Student: The target is a CatA-like O-acetyltransferase from Enterococcaceae, or possibly one domain of it: MEFIKINLDTWNRKEHYEHFNALASCSFNVTEKIDITDLISFLKRNQINFYPAYLYLVSKSVNEIKELRMTILDGELGYYSVSNPSYTVFNKQENIFYSLVTEYNDDFELFLATYYQDNKLHKNSKRLSPQNKIGPNTINISSLPWVNFSAFDINLKYDDYLQPIITNGKYVVEQDFLIMPLSIRVNHSVTDGYHVGLFFERFKDNIRELIKNSYLTHR

The starting design is a 63-residue minibinder: NNKYEDMIDFLEEQIEFAEEAKKGEGVYFPGLSPEILEEMIEDFEEQIEYLEEKLEEAEAAAQ

Predicted starting complex, target first:
């Protein structure tokens, strides 16, 4: 992992960044309906659980867009070369959740293996954050599969968190398709509607690319 | 396999998760009562019935 500084003197969004940083709070949330019909058929055929595949697809899409990996480190604006999903896991014994971070890998099978290893090691954790030595290069990913939303808002007490927060909601059948709402919250100082639109396009493209890769027959 | 079967299986898995949440009452977000979870389960069951009709139609057309 590497932190890459932004040269503010040459950055084409310098004025945007300075403008939105002068505001007390400027973040926004966008929700899209995602057709996951072909994805769930692919995952079932290959005996792959939905949640780790979803985490991979979100992480891959974020890792293609530097504006979604920006933060301030030691007073310097920059972005991480790679960011890893931070996600929630339910502890069925205690009826609480905990958070894990899984290292991102472009290789889907390696990502799945890492995900299962992390979950096995920390199964039924009573600690909110059971892992040691987790880096700051994370992607905040939530899942609310019981919540039917057309819009979803997350408000932070101090809106200096520059990284995105991504949430999926309740699955709904619409005609012949299975639909999943997908929400992204971004900080406008580093992210515009263009980057949000690109995230949704990359997410949908990455679903198609995953399905096209037929060599995932071994599990 | 048939896409309607895949969608049915997926929704049945979601029902199973909702039933477990009803037992535990440990849903992370406040306001998800057993009554709300039951309404979600019933909604998924209705969607499965719709998909089962679509599956039957598709199987009949393949004859």
């Amino acid at each position: 992992m590497e932190f890459i500084k932004i040269n503010l003197d040459t950055w084409n969004r310098k004025e945007h960044y300075e403008h939105f940083n002068a505001l007390a709070s400027c973040s926004f949330n966008v929700t899209e309906k995602i057709d996951i019909t072909d994805l769930i058929s692919f995952l079932k055929r290959n005996q792959i659980n939905f949640y780790p595949a979803y985490l991979y697809l979100v992480s891959k899409s974020v890792n293609e867009i530097k504006e979604l990996r920006m933060t301030i480190l030691d007073g310097e604006l920059g972005y991480y070369s790679v960011s890893n999903p931070s996600y929630t896991v339910f502890n069925k014994q205690e009826n609480i959740f905990y958070s894990l971070v899984t290292e991102y890998n472009d290789d889907f099978e390696l990502f799945l293996a890492t995900y299962y290893q992390d979950n096995k090691l920390h199964k039924n954790s009573k600690r909110l954050s059971p892992q040691n030595k987790i880096g700051p290069n994370t992607i905040n990913i939530s899942s609310l599969p019981w919540v039917n939303f057309s819009a979803f808002d997350i408000n932070l007490k101090y809106d200096d968190y520059l990284q995105p927060i991504i949430t999926n909601g309740k699955y709904v059948v619409e005609q012949d398709f299975l639909i999943m709402p997908l929400s992204i919250r971004v900080n406008h100082s580093v992210t515009d509607g263009y980057h949000v639109g690109l995230f949704f396009e990359r997410f949908k493209d990455n679903i198609r690319e995953l399905i096209k890769n037929s060599y995932l027959t071994h599990r | 396999n048939n896409k309607y079967e895949d969608m049915i299986d997926f929704l049945e898995e979601q029902i199973e998760f909702a039933e477990e949440a009803k037992k535990g009452e440990g849903v992370y977000f406040p306001g998800l009562s057993p009554e709300i979870l039951e309404e979600m389960i019933e909604d998924f069951e209705e969607q499965i019935e719709y998909l089962e009709e679509k599956l039957e139609e598709a199987e009949a057309a393949a004859q």

How does it sit on the target?

Tutor: All structures and binding changes here are computed predictions, not laboratory measurements. The binder uses two helices joined by a loop. On the first, Met7 and Phe10 meet a largely hydrophobic target patch that includes Ile40 and Leu178. Binder Leu32 and Met40 rest on target Trp146, and the second helix runs past target Lys170 and Val173. Salt bridges reach target Lys44, Lys170 and Asp176.

Student: The first round puts tyrosine in place of Phe10 and phenylalanine in place of Tyr50. Phe10 touches target Ile40, Phe50, Tyr171 and Leu178, while Tyr50, on the second helix, meets target Val173 and hydrogen-bonds to the Gln175 backbone. Hypothetically, is binding worse or better?

Tutor: Far worse, in the prediction, and the binder has no reliable placement. An added hydroxyl may be costly in the greasy patch, and the removed one may cost a hydrogen bond, but the two effects can't be separated.

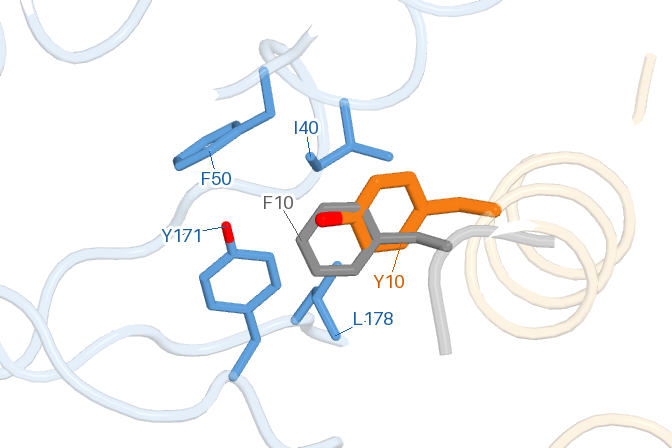
Tyrosine (orange) in place of binder Phe10 (gray), with target Ile40, Phe50, Tyr171 and Leu178 in blue. Dashes in these pictures mark polar contacts in a single prediction; some don't hold up in repeat predictions, and the text doesn't count them.

Student: Next come glycine in place of first-helix Ala18, which has no lasting contact, and asparagine in place of loop Gly26, which grazes target Phe90. Your verdict: tighter, looser or the same?

Tutor: Predicted binding is about the same. Gly18 brushes target Trp146, and Asn26 brushes target Phe90 and Asn95, probably too lightly to matter. The starting design remains the parent sequence, the best so far, on which each round builds.

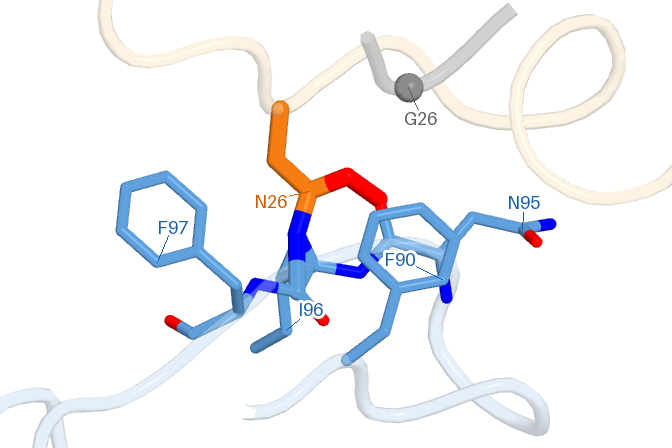
Asparagine in place of binder Gly26, with target Phe90, Asn95, Ile96 and Phe97.

Student: Take methionine in place of Gln14, aspartate in place of Phe17, valine in place of Tyr28 and lysine in place of Glu53. Only Gln14, on the first helix, has a steady partner, target Tyr171. Could these weaken the interaction?

Tutor: Yes, they are predicted to. Met14 still meets Tyr171, Val28 skims target Pro145 and Trp146, and binder Phe29 and Pro30 gain contacts with target Pro145 and Phe90, respectively. Those contacts don't explain the decline.

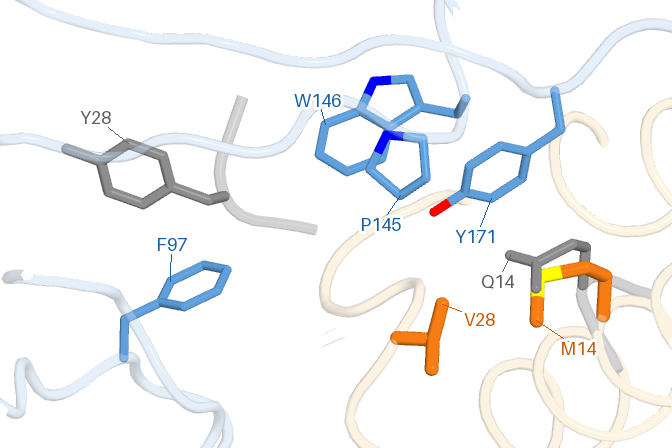
Methionine in place of binder Gln14 and valine in place of Tyr28, with target Phe97, Pro145, Trp146 and Tyr171.

Student: I only have budget for variants that improve binding. Does alanine in place of Phe10, the ring in that hydrophobic patch, qualify?

Tutor: It doesn't; predicted binding goes down. Alanine reaches target Ile40 and Tyr171 but not Phe50 or Leu178, and binder Asp6, Met7 and Gln14 lose contacts too. A methyl group seems too small to fill the space.

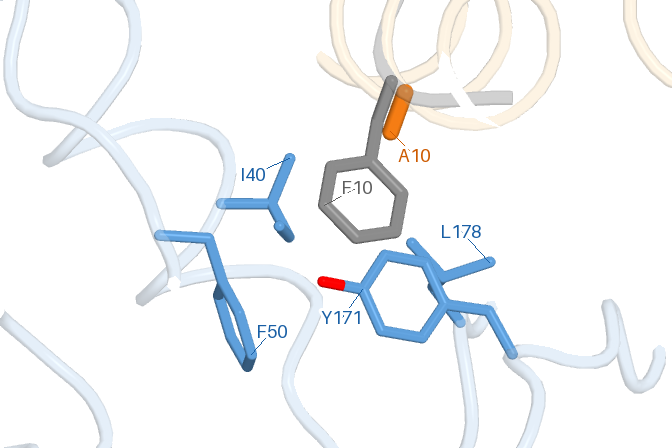
Alanine in place of binder Phe10, with target Ile40, Phe50, Tyr171 and Leu178.

Student: Now phenylalanine in place of Asn1, arginine in place of Lys3, glutamine in place of Tyr4 and methionine in place of Phe29. Early in the first helix, Tyr4 hydrogen-bonds to target Asp176, and Lys3 grazes target Thr37, Ser41 and Asp176. The others have no regular partner. How does engagement change?

Tutor: It weakens in the model, with no dependable pose. Losing the hold of Tyr4 on Asp176 is one possible cause, though any of the four could contribute.

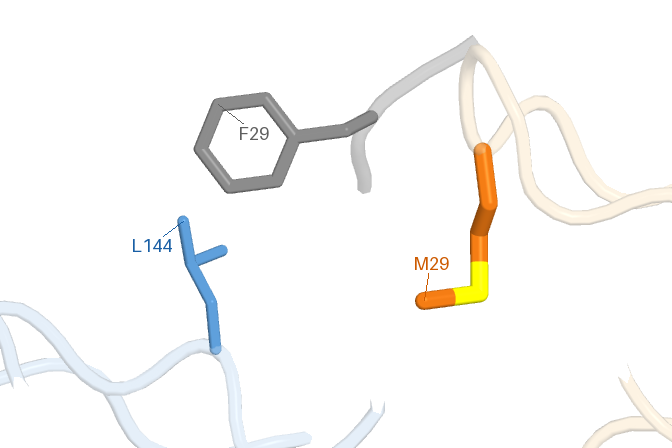
Methionine in place of binder Phe29, laid onto the earlier design's pose beside target Leu144.

Student: Imagine the parent sequence with just leucine in place of Ala21, a first-helix residue without stable target contact. How does affinity compare?

Tutor: Predicted affinity is higher, and this becomes the parent sequence. Leu21 reaches target Phe90, Phe97 and Trp146, while binder Met40 picks up target Pro145 and binder Phe44 picks up target Tyr171. The larger hydrophobic side chain probably covers aromatic surface that alanine leaves open.

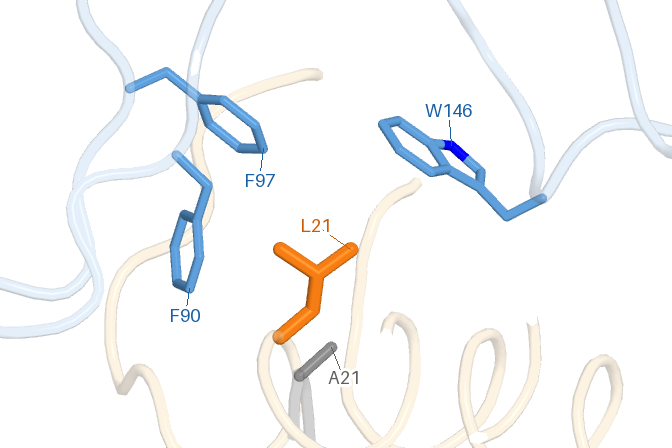
Leucine in place of binder Ala21, with target Phe90, Phe97 and Trp146.

Student: Would glycine in place of Ala18, alone this time, make binding worse or better? The alanine still has no steady partner.

Tutor: Neither, by prediction, so alanine stays. Glycine finds no partner either. Binder Ile36, Met40 and Phe44 lose some packing, apparently at little cost.

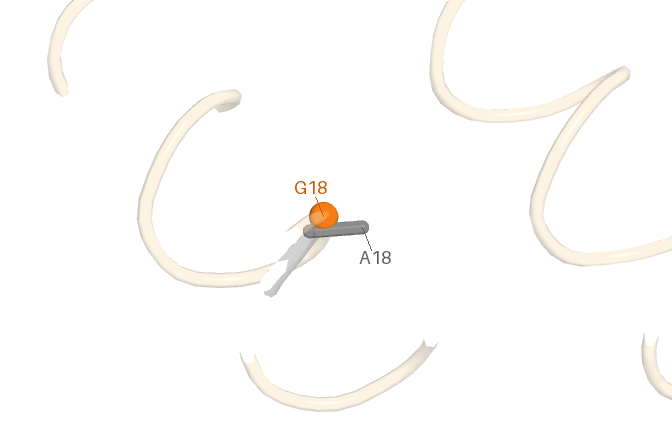
Glycine in place of binder Ala18, with no target residue near enough to draw.

Student: Asp6, on the first helix, lies against target Ser41 and hydrogen-bonds to it. With histidine in place of Asp6, is binding tighter, looser or the same?

Tutor: Much the same, as modelled, and it isn't kept. Histidine preserves the hydrogen bond and leans on target Lys44 and Arg45, while the salt bridge to Lys44 passes from binder Asp9 to Glu13. A negative charge seems optional at position 6.

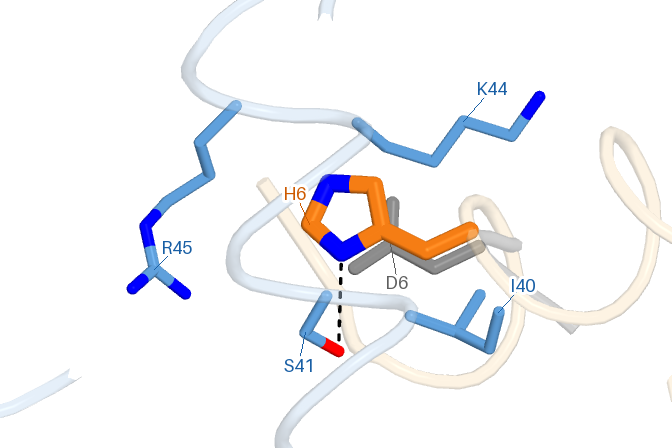
Histidine in place of binder Asp6, with target Ile40, Ser41, Lys44 and Arg45.

Student: In this parent sequence, Lys3 rests against target Asp176. Could glutamate in place of Lys3 weaken the interaction?

Tutor: Yes, weaker binding is expected. Glu3 touches target Thr37 but sits close to target Asp38, so repulsion between like charges is the likely reason.

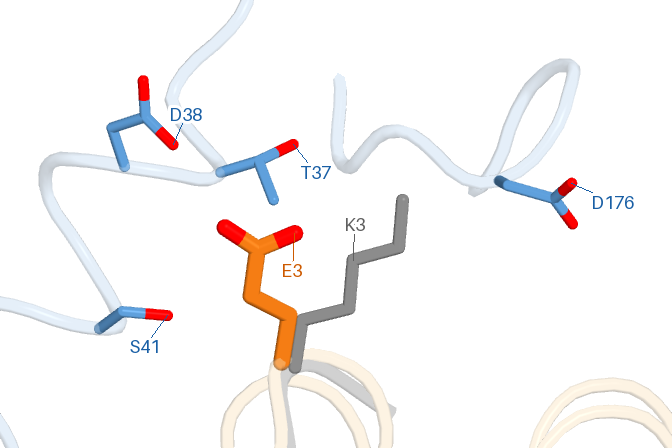
Glutamate in place of binder Lys3, with target Thr37, Asp38, Ser41 and Asp176.

Student: Consider tryptophan in place of Leu21 and tyrosine in place of Phe29. Leu21 touches target Phe90, Phe97 and Trp146, and Phe29, in the loop, now touches Trp146 too. Does the pair qualify for my budget?

Tutor: It qualifies; computed binding goes up, and both join the parent sequence. Trp21 keeps leucine's partners and adds target Pro145. Tyr29 hydrogen-bonds to target Thr88 and lies against Phe97, Leu144 and Trp146. Broad rings plausibly suit this aromatic surface, although neither substitution can take sole credit.

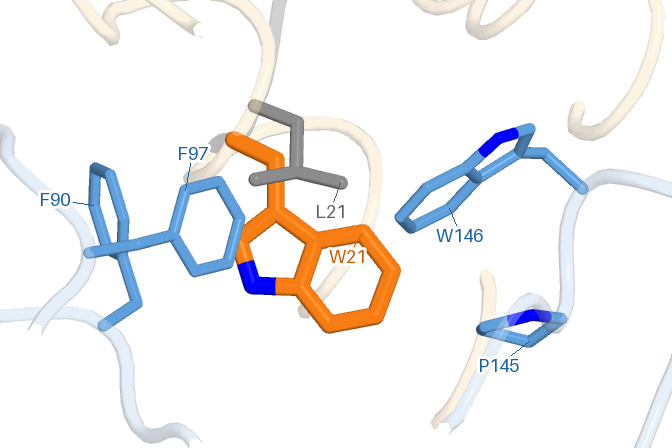
Tryptophan in place of binder Leu21, with target Phe90, Phe97, Pro145 and Trp146.

Student: Next are glutamate in place of Asp9, alanine in place of Gly24, lysine in place of Tyr28 and tyrosine in place of Phe44. Asp9 pairs with target Lys44. In the loop, Gly24 skims target Phe90 and Asn95, and Tyr28 has no lasting contact. Phe44, on the second helix, meets target Lys170 and Tyr171. What happens to engagement?

Tutor: It is predicted to strengthen, and all four carry forward. Tyr44 keeps its packing and adds a hydrogen bond to the Tyr171 backbone, while Ala24 settles on target Phe90 and Phe97. Glu9 touches Lys44, with binder Glu13 supplying the salt bridge, and Lys28 has no steady partner. The backbone of binder Pro30 also hydrogen-bonds to target Trp146. The added bonds and packing may explain the gain, but no substitution is isolated.

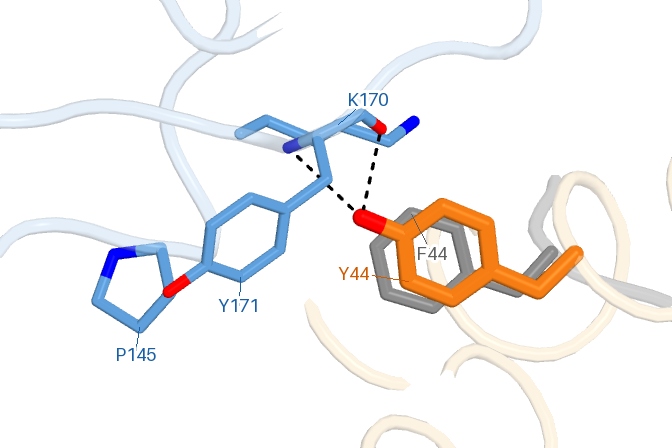
Tyrosine in place of binder Phe44, with target Pro145, Lys170 and Tyr171.

Student: Imagine only glutamine in place of Asn1, at the binder's tip, which has no firm contact. How does affinity compare with the parent sequence?

Tutor: Modelled affinity is roughly unchanged, so Asn1 stays. Gln1 makes a backbone hydrogen bond with target Arg45, which also pairs with binder Asp6. Such polar contacts at the edge may add little because water competes for them.

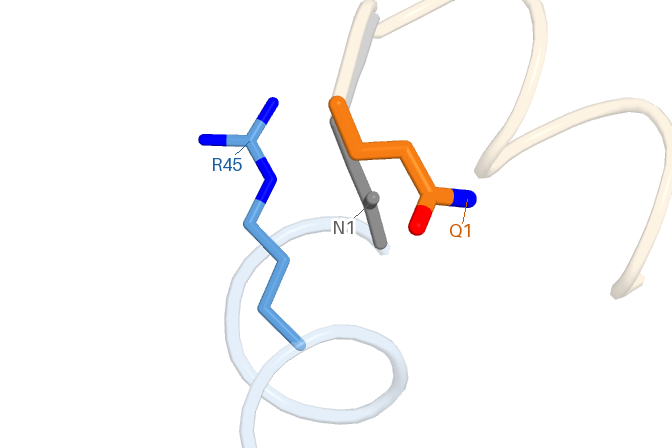
Glutamine in place of binder Asn1, with target Arg45.

Student: Now isoleucine in place of Asp6, glutamine in place of Glu13, lysine in place of Glu20 and glutamate in place of Tyr44. Asp6 and Tyr44 hydrogen-bond to target Ser41 and Tyr171, respectively, and first-helix Glu13 and Glu20 form salt bridges with target Lys44 and Lys92. Worse or better?

Tutor: Predicted binding is far worse, with no trustworthy pose to inspect. The set removes acids facing target lysines, puts a positive charge by Lys92 and discards the Tyr44 ring. Any of these could hurt.

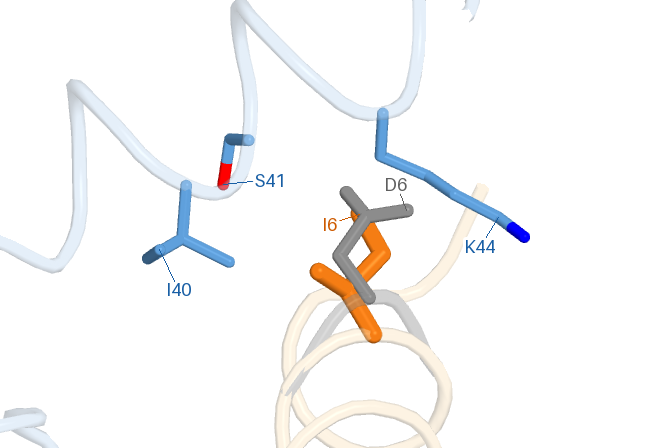
Isoleucine in place of binder Asp6, with target Ile40, Ser41 and Lys44.

Student: Binder Lys3 now only brushes target Thr37, Ser41 and Asp176. What's the verdict on arginine in its place: tighter, looser or the same?

Tutor: About the same in the prediction, and lysine stays. Arginine grazes Thr37 and Ser41, and keeping a positive charge at this marginal contact presumably changes little.

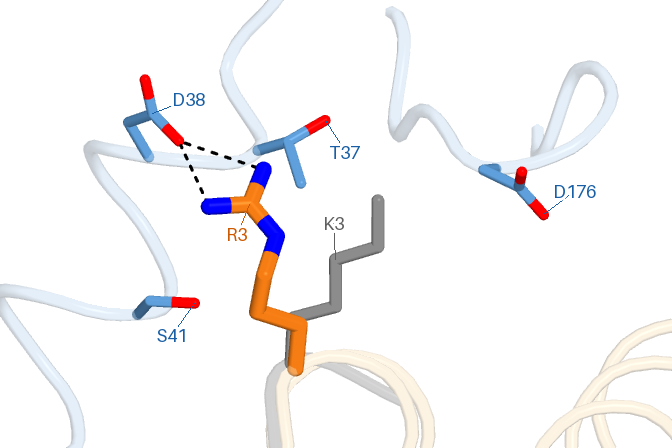
Arginine in place of binder Lys3, with target Thr37, Asp38, Ser41 and Asp176.

Student: Could glutamate in place of Gln14 and serine in place of Asp43 weaken the interaction? Gln14 rests on target Tyr171, and second-helix Asp43 forms a salt bridge with target Lys170.

Tutor: Yes, the predicted loss is large. Glu14 still touches Tyr171, but Ser43 offers Lys170 only a hydrogen bond. Binder Met7 loses target Val173 and Phe177, and binder Glu20 loses target Phe90, though the loop gains some packing. The missing salt bridge, a new charge beside the hydrophobic patch, or both may be responsible.

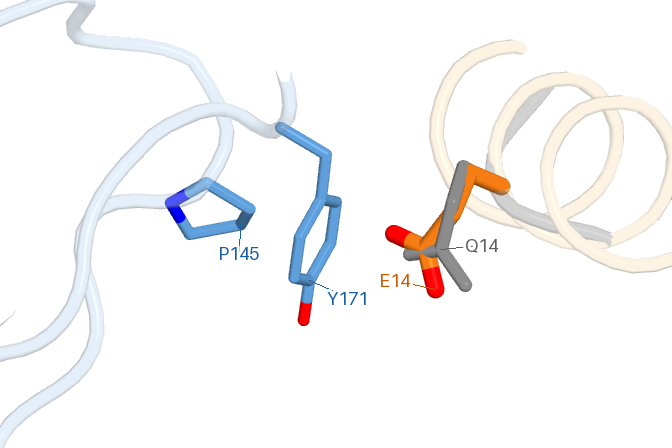
Glutamate in place of binder Gln14, with target Pro145 and Tyr171.

Student: Which design is best overall?

Tutor: The one carrying Glu9, Trp21, Ala24, Lys28, Tyr29 and Tyr44. It is predicted to bind far better than the start, with a confidently modelled interface: NNKYEDMIEFLEEQIEFAEEWKKAEGVKYPGLSPEILEEMIEDYEEQIEYLEEKLEEAEAAAQ

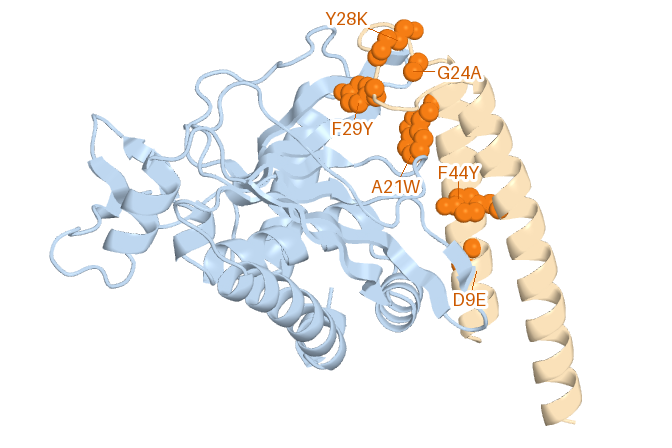
The whole final complex, with the target pale blue, the binder pale orange and side chains that differ from the start as orange spheres.

Student: So what does this target want from a binder?

Tutor: The predictions favor covering two hydrophobic areas. Around target Ile40, Phe50 and Leu178, binder position 10 suits phenylalanine. Around target Phe90, Phe97 and Trp146, position 21 wants a large hydrophobic side chain: leucine helps alone, and tryptophan with Tyr29 does better still. Tyrosines at binder 29 and 44 combine packing with hydrogen bonds, and Ala24 adds packing, though each is supported only as part of a group.

Around those areas, the predictions favor keeping binder Tyr4, Gln14 and Tyr50, along with acids at 13, 20 and 43 facing target lysines, again on evidence from combined substitutions. They argue against shrinking binder Phe10, more tentatively against giving it a hydroxyl, and against an acid at position 3 beside target Asp38.